The target is the peptidase subunit of the ATP-dependent protease HslVU (ClpYQ) from Pseudomonadota.

Target sequence: MTVIAWDGRTLAADKRSINSGLARTVTKIYRVGDSVVAIAGNLDQGLLMVEWVRNGCNPETFPGSQRDKDDWATVVVADANGVRSYERTPYPIAVEDKFWAAGSGRDFALAAMHLGKSAIEAVQVACVFQSDCGNGCDSYEI

Starting minibinder sequence: MSARKMRIHMALVILTVEAYELGADRLAKQIKALYDEVKYNPAVTEEEADQLAQQGRDMIADWKRHN

The two are predicted to dock like this:
Amino acid sequence: MTVIAWDGRTLAADKRSINSGLARTVTKIYRVGDSVVAIAGNLDQGLLMVEWVRNGCNPETFPGSQRDKDDWATVVVADANGVRSYERTPYPIAVEDKFWAAGSGRDFALAAMHLGKSAIEAVQVACVFQSDCGNGCDSYEI
Amino acid sequence: MSARKMRIHMALVILTVEAYELGADRLAKQIKALYDEVKYNPAVTEEEADQLAQQGRDMIADWKRHN
Repeated sequence: MTVIAWDGRTLAADKRSINSGLARTVTKIYRVGDSVVAIAGNLDQGLLMVEWVRNGCNPETFPGSQRDKDDWATVVVADANGVRSYERTPYPIAVEDKFWAAGSGRDFALAAMHLGKSAIEAVQVACVFQSDCGNGCDSYEI
Repeated sequence: MSARKMRIHMALVILTVEAYELGADRLAKQIKALYDEVKYNPAVTEEEADQLAQQGRDMIADWKRHN
């Protein structure tokens, strides 16, 4: 599945996607103008949301998920104004924590950062212990 | 899962990462199994989760005495 980590400076994500038992290397984190945007969950829905962010986060054009099925995504936006997550609605939830994580690997990433590791190191730790996370790590500094 | 059980499973994941950072890979896998039990088995009670967390702490302490 996915791990996203934020350590107050760097946003990082793993690169594994599993579809019908097939693992692929994919990009889950993008630079969007002055922002960095990461995807957890359904990658197709997440990519629609990344384009929505690129176009200014207009609530009227939010690409709603197909109900509350497993085809929704968490999209994390980080920039000079802070960090926030978008899920099922066009309205963000602010991330106020010093460090934060999302996705199936989040427990291990949080633990690593709690022990003083960077966001990149936290993703790497999660990839050791969470079998559906892996295939590398991409990151951007804010 | 209760708020207490949630805190206990997070304690176990911290212990797992701690063991990994010590270079104790087999220990880390053993503690991770305790974490998996607390997180994924709804039959585990708060009291049983506490016992598993204490087991994890004891395993690290014992490893440190022998290394």

All structures here are generated by a model, and every effect on binding is predicted from them rather than measured.

## Variant 1: Lys29Phe

Lys29, on the binder's second helix, has no steady contact with the target and is replaced by phenylalanine. Predicted binding is stronger, and this variant becomes the parent, the design on which further edits are made. The new ring rests against target Phe129. Removing lysine from beside this nonpolar patch may matter as much as adding the ring, so the contact alone does not establish the cause.

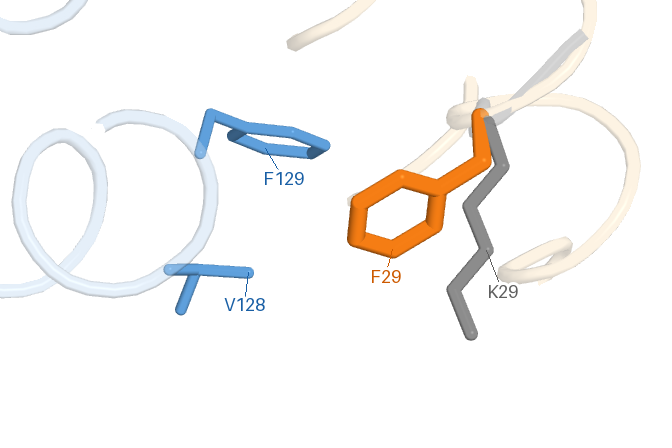
Lys29Phe beside target Val128 and Phe129, with the old side chain in gray, the new one in orange and target residues in blue. Each close-up shows one of several predicted models, with close polar atoms joined by dashes; only those that persist from model to model count as bonds in the text.

## Variant 2: Leu12Ile and Glu21Leu

Both edits fall on the binder's first helix. Leu12 makes no lasting target contact, while Glu21 forms a salt bridge with target Lys117. The pair gives a better predicted binder, and both edits carry forward. Ile12 stays off the interface, whereas Leu21 touches target Leu115 and Lys117. Nonpolar contact with the leucine and the lysine's hydrocarbon stem plausibly outweighs the lost salt bridge, though neither edit is tested alone.

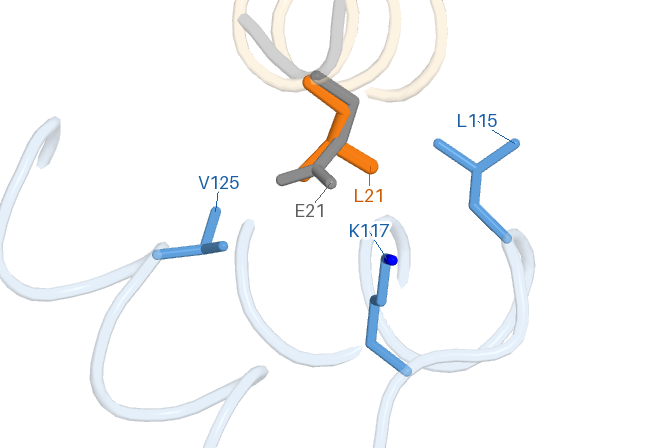
Glu21Leu with target Leu115, Lys117 and Val125.

## Variant 3: Thr16Ile and Tyr20Val

In the parent's first helix, Thr16 touches target Phe129, and Tyr20 spans target Val125, Val128 and Phe129. With both replaced, predicted binding is far weaker, so the parent stays. Ile16 reaches target Phe108 as well as Phe129, but Val20 keeps only Phe129. Binder His9 and Ile14 also lose contacts. Valine is probably too short to cover the patch under the tyrosine ring, although Ile16 may share the blame.

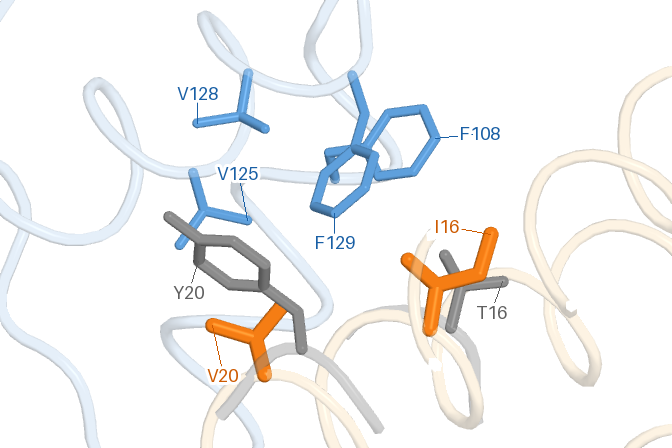
Thr16Ile and Tyr20Val with target Phe108, Val125, Val128 and Phe129.

## Variant 4: Ile8Thr

Ile8, a first-helix residue with no steady target partner, becomes the smaller, more polar threonine. Predicted binding is essentially unchanged, and the edit is not kept. Thr8 is likewise out of contact, which probably explains the tolerance. Binder Met10 picks up target Ala111 without evident benefit.

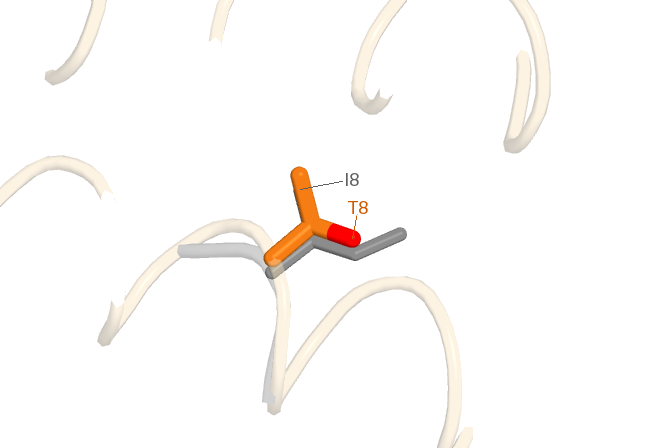
Ile8Thr, with no target residue near enough to be drawn.

## Variant 5: Glu18Trp and Leu21Tyr

Two aromatic residues enter the first helix, where Glu18 only grazes target Leu115 and Leu21 lies against target Leu115 and Lys117. The variant is about as good a predicted binder as the parent, which is retained. Trp18 also just brushes Leu115, and Tyr21 keeps Lys117 but leaves Leu115. The extra bulk seems to find no additional surface to cover.

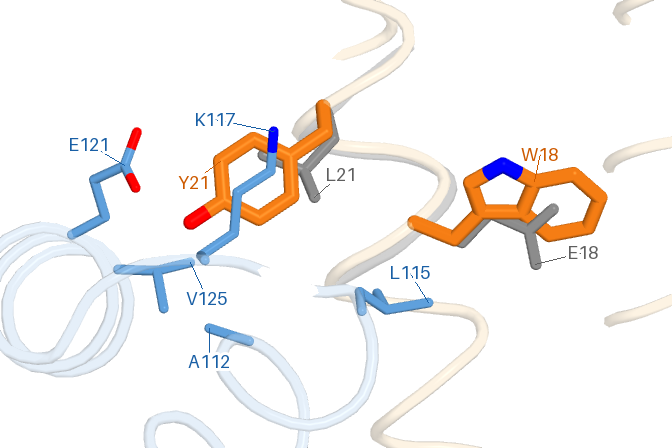
Glu18Trp and Leu21Tyr with target Ala112, Leu115, Lys117, Glu121 and Val125.

## Variant 6: Lys39Gly

Lys39, on the second helix, forms a salt bridge with target Asp107. Replacing it with glycine leaves predicted binding about level, and the parent stands. Gly39 has no steady target contact. The bridge apparently contributes little, as is common for charge pairs that must compete with surrounding water.

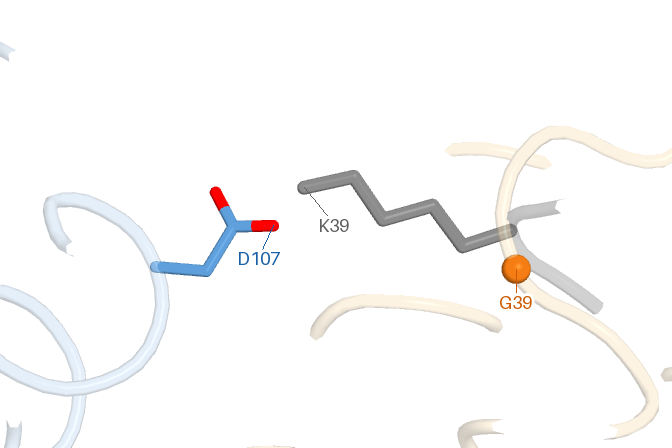
Lys39Gly with target Asp107.

## Variant 7: Phe29Arg

The parent's Phe29 leans on target Val128 and Phe129, and here it becomes arginine. There is little change in predicted binding, and Phe29 stays. Arg29 finds no steady partner. Elsewhere, binder Met10 gains target Leu110 and Ala111, while binder His9 loses its hydrogen bond to target Asp107. The ring therefore looks dispensable, and the contacts do not explain why arginine matches it when lysine does not.

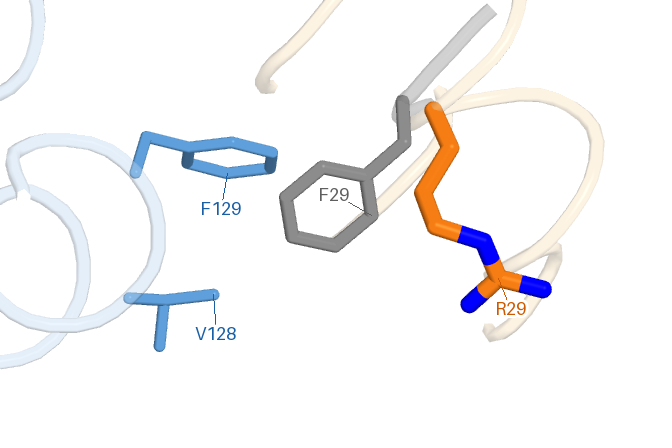
Phe29Arg with target Val128 and Phe129.

## Variant 8: Tyr20Trp and Leu21Ile

Binder Tyr20 covers target Val125, Val128 and Phe129, and its neighbor Leu21 meets target Leu115 and Lys117. Predicted binding holds about steady with the two edits, and neither is adopted. Trp20 retains Val128 and Phe129, and Ile21 keeps both of leucine's partners. Binder Met10 gains target Ala111, and binder Lys39 loses its salt bridge. Each edit preserves the general character of its side chain, which may be enough here.

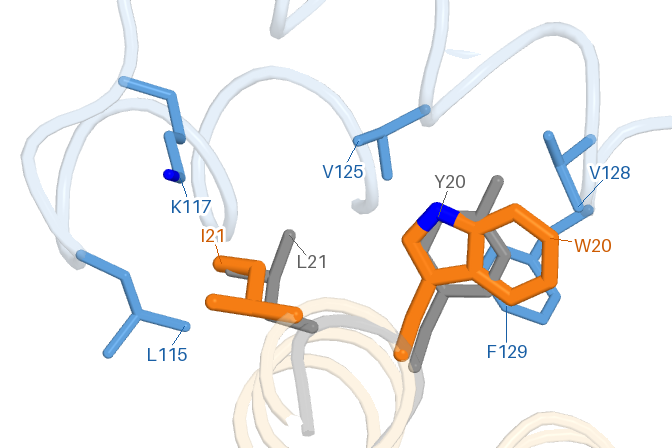
Tyr20Trp and Leu21Ile with target Leu115, Lys117, Val125, Val128 and Phe129.

## Variant 9: Ala28Leu and Phe29Ser

On the second helix, Ala28 touches target Phe129, and Phe29 touches target Val128 and Phe129. The variant is neither a better nor a poorer predicted binder, so the parent remains. Leu28 still meets Phe129, but Ser29 is out of contact. Binder Lys32 loses target Phe108, and the Lys39 salt bridge opens. Position 28 seems to have room for a larger nonpolar group, though the two edits could be offsetting each other.

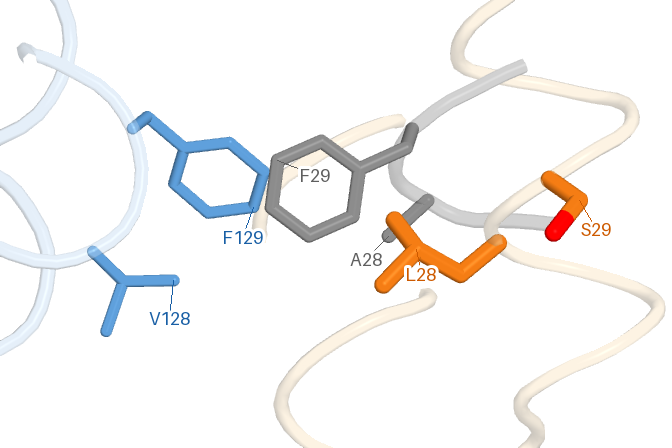
Ala28Leu and Phe29Ser with target Val128 and Phe129.

## Variant 10: Tyr20Glu

Glutamate replaces binder Tyr20, whose ring lies across target Val125, Val128 and Phe129. Predicted binding is weaker, and the edit is dropped. Glu20 reaches only Phe129. This single edit shows that the position matters, probably because the ring covers both valines and a carboxylate is costly to hold against nonpolar surface.

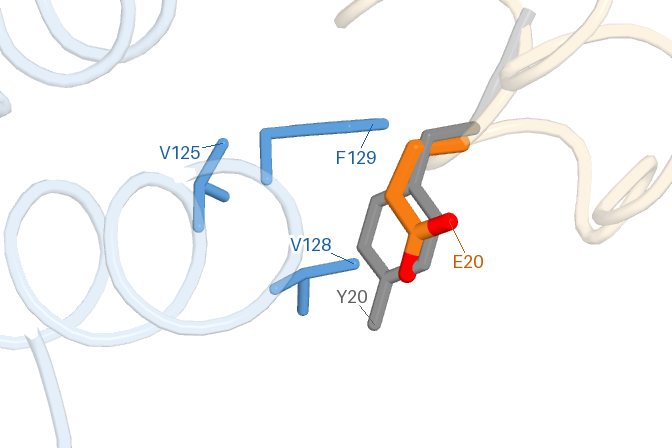
Tyr20Glu with target Val125, Val128 and Phe129.

## Variant 11: Tyr20Phe and Lys32Glu

Binder Tyr20, over target Val125, Val128 and Phe129, loses its hydroxyl. Second-helix Lys32, alongside target Phe108 and Phe129, reverses its charge. The result is a poorer predicted binder and is set aside. Phe20 keeps all of tyrosine's partners, but Glu32 loses Phe108, and binder Phe29 slips off Val128. Glu32 is the likelier cause, being shorter than lysine and bringing negative charge toward target Asp107, but the pair does not isolate it.

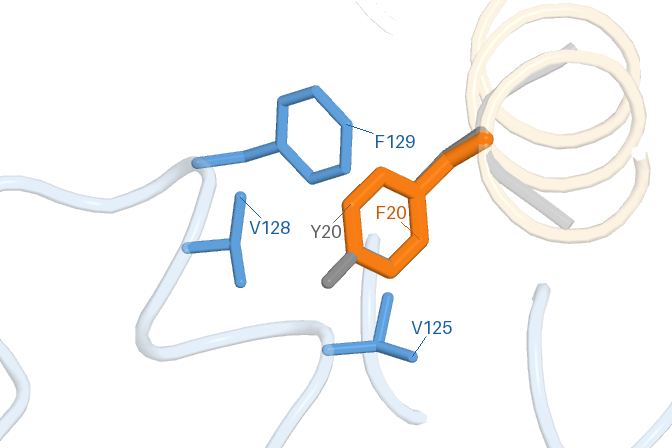
Tyr20Phe with target Val125, Val128 and Phe129.

## Variant 12: Val13Tyr

Val13, in the middle of the first helix, sits against target Asp107, Phe108 and Ala111. Tyrosine here makes predicted binding much weaker, and valine is retained. Tyr13 touches Asp107 and Ala111 but not Phe108, and binder His9 and Met10 both lose hold of Asp107. The site likely fits a compact side chain, with a large ring disturbing how the helix lies on the target.

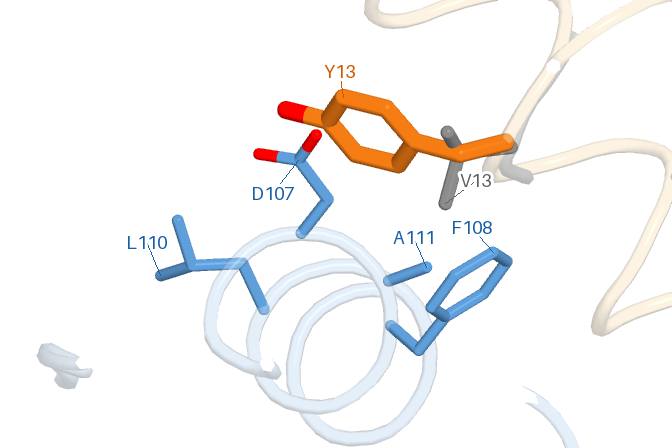
Val13Tyr with target Asp107, Phe108, Leu110 and Ala111.

## Variant 13: Ile14Val and Tyr20Trp

On the first helix, Ile14 contacts target Ala111, His114 and Leu115, while Tyr20 contacts target Val125, Val128 and Phe129. Predicted binding is comparable after both edits, and the parent is kept. Val14 gives up His114 and Trp20 gives up Val125, with their other partners intact. Those particular contacts seem expendable as long as hydrophobic side chains still cover both sites.

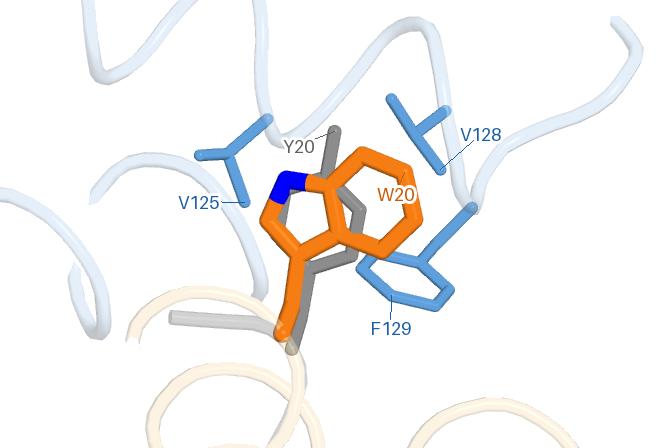
Tyr20Trp with target Val125, Val128 and Phe129.

## Variant 14: Thr16Leu

Leucine takes the place of binder Thr16, which borders target Phe129. The edit makes no clear difference to predicted binding and is not carried forward. Leu16 touches the same ring, but binder Ala28 and Phe29 both lose it, and Phe29 also loses target Val128. The larger side chain may simply displace its neighbors, trading their contact for its own.

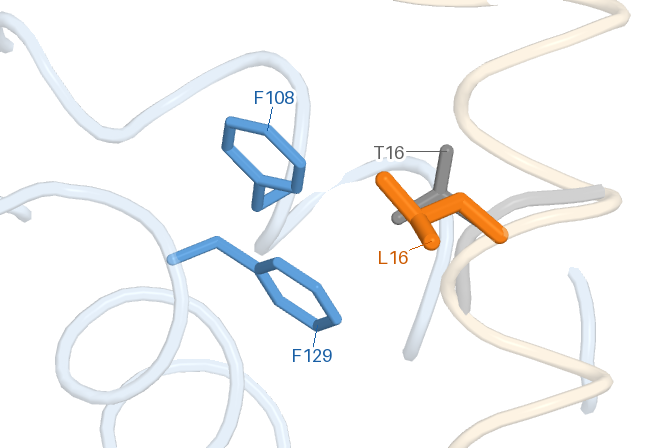
Thr16Leu with target Phe108 and Phe129.

## Variant 15: Ala28Gln

Binder Ala28, next to target Phe129, becomes glutamine. This is a poorer predicted binder than the parent, so alanine stays. Gln28 still contacts Phe129, but binder Phe29 loses target Val128, and binder His9 loses its hydrogen bond to target Asp107. Since leucine is tolerated here in variant 9, a polar amide beside the aromatic ring is a likelier problem than size alone.

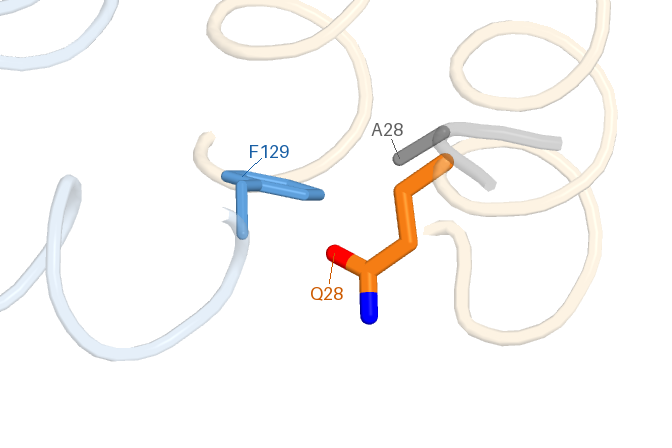
Ala28Gln with target Phe129.

## Variant 16: Tyr20Arg and Leu21Arg

Arginines replace binder Tyr20, on target Val125, Val128 and Phe129, and binder Leu21, on target Leu115 and Lys117. Predicted binding weakens sharply, and the parent is unchanged. Arg20 misses Val125, and Arg21 has no steady partner. Binder Ile14 also loses target His114, and binder Val17 loses target Ala111. The charges probably suit this nonpolar surface poorly, and Lys117 may repel them, though each edit's share is unknown.

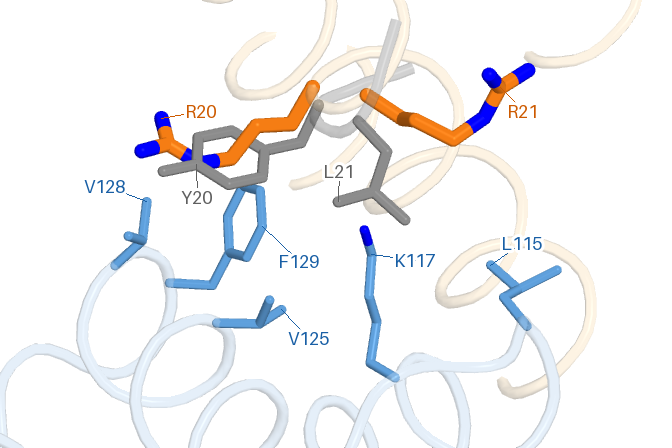
Tyr20Arg and Leu21Arg with target Leu115, Lys117, Val125, Val128 and Phe129.

## Variant 17: Tyr35Ala

Tyr35, on the second helix, hydrogen-bonds to target Asp107 and rests against target Phe108. With alanine in its place, predicted binding is stronger, and the variant becomes the parent. Ala35 makes no steady target contact, and binder His9 also loses its hydrogen bond to Asp107, while binder Met10 gains target Leu110 and Ala111. Removing the ring may let the first helix settle better. However, the same His9 and Met10 changes bring no gain in variant 7, so the contacts do not fully explain this result.

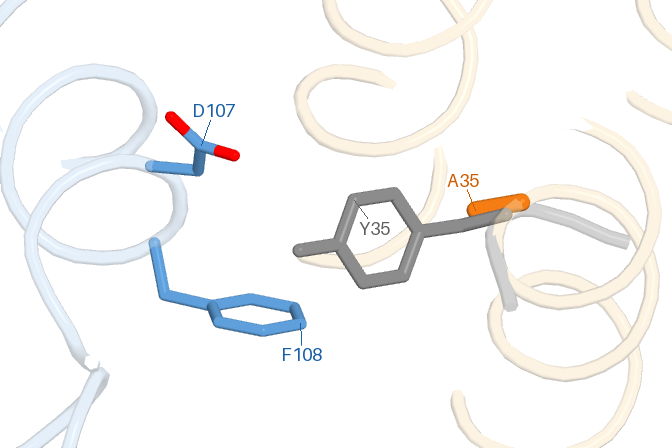
Tyr35Ala with target Asp107 and Phe108.

## Variant 18: Phe29Met

In the new parent, Phe29 still lies on target Val128 and Phe129. Changing it to methionine gives roughly equal predicted binding, and the edit is not kept. Met29 touches only Phe129. As with the arginine and serine variants, this suggests that the position does not depend on an aromatic ring.

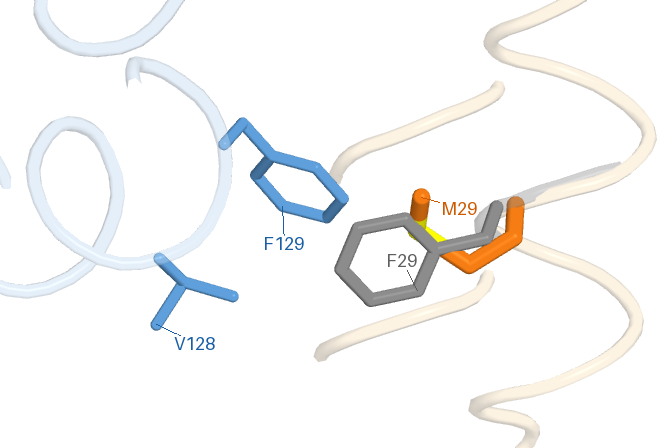
Phe29Met with target Val128 and Phe129.

## Final design

The best design is variant 17, which carries Leu12Ile, Glu21Leu, Lys29Phe and Tyr35Ala. It is a far better predicted binder than the starting design, and its interface is modelled with confidence.

Final sequence: MSARKMRIHMAIVILTVEAYLLGADRLAFQIKALADEVKYNPAVTEEEADQLAQQGRDMIADWKRHN

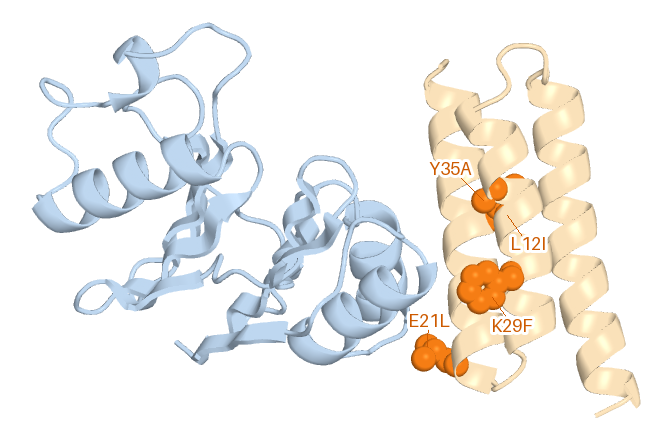
The whole final complex, with the target in pale blue, the binder in pale orange and side chains that differ from the start as orange spheres.

## What the target wants

The predictions favor a largely nonpolar face on the binder's first helix. Met10, Val13, Ile14 and Val17 follow the target helix from Asp107 to Leu115, though Met10 and Val17 are never varied. Binder position 13 prefers compact valine to bulky tyrosine. Position 20 does best with a large aromatic, tyrosine or tryptophan, over target Val128 and Phe129. Position 21 appears to suit an uncharged, hydrophobic residue beside target Leu115 and Lys117.

On the binder's second helix, the predictions favor a nonpolar residue at 28, alanine over tyrosine at 35, and probably lysine over glutamate at 32. Position 29 accepts several side chains, although lysine trails phenylalanine. Binder positions 8, 18 and 39 show little preference among the residues tried.

The changes to avoid are bulk at 13, short or charged residues at 20, glutamine at 28 and probably charge at 21. Hydrogen bonds and salt bridges to target Asp107 and Lys117 can be given up, so predicted binding seems to rest mainly on well-fitted nonpolar contact.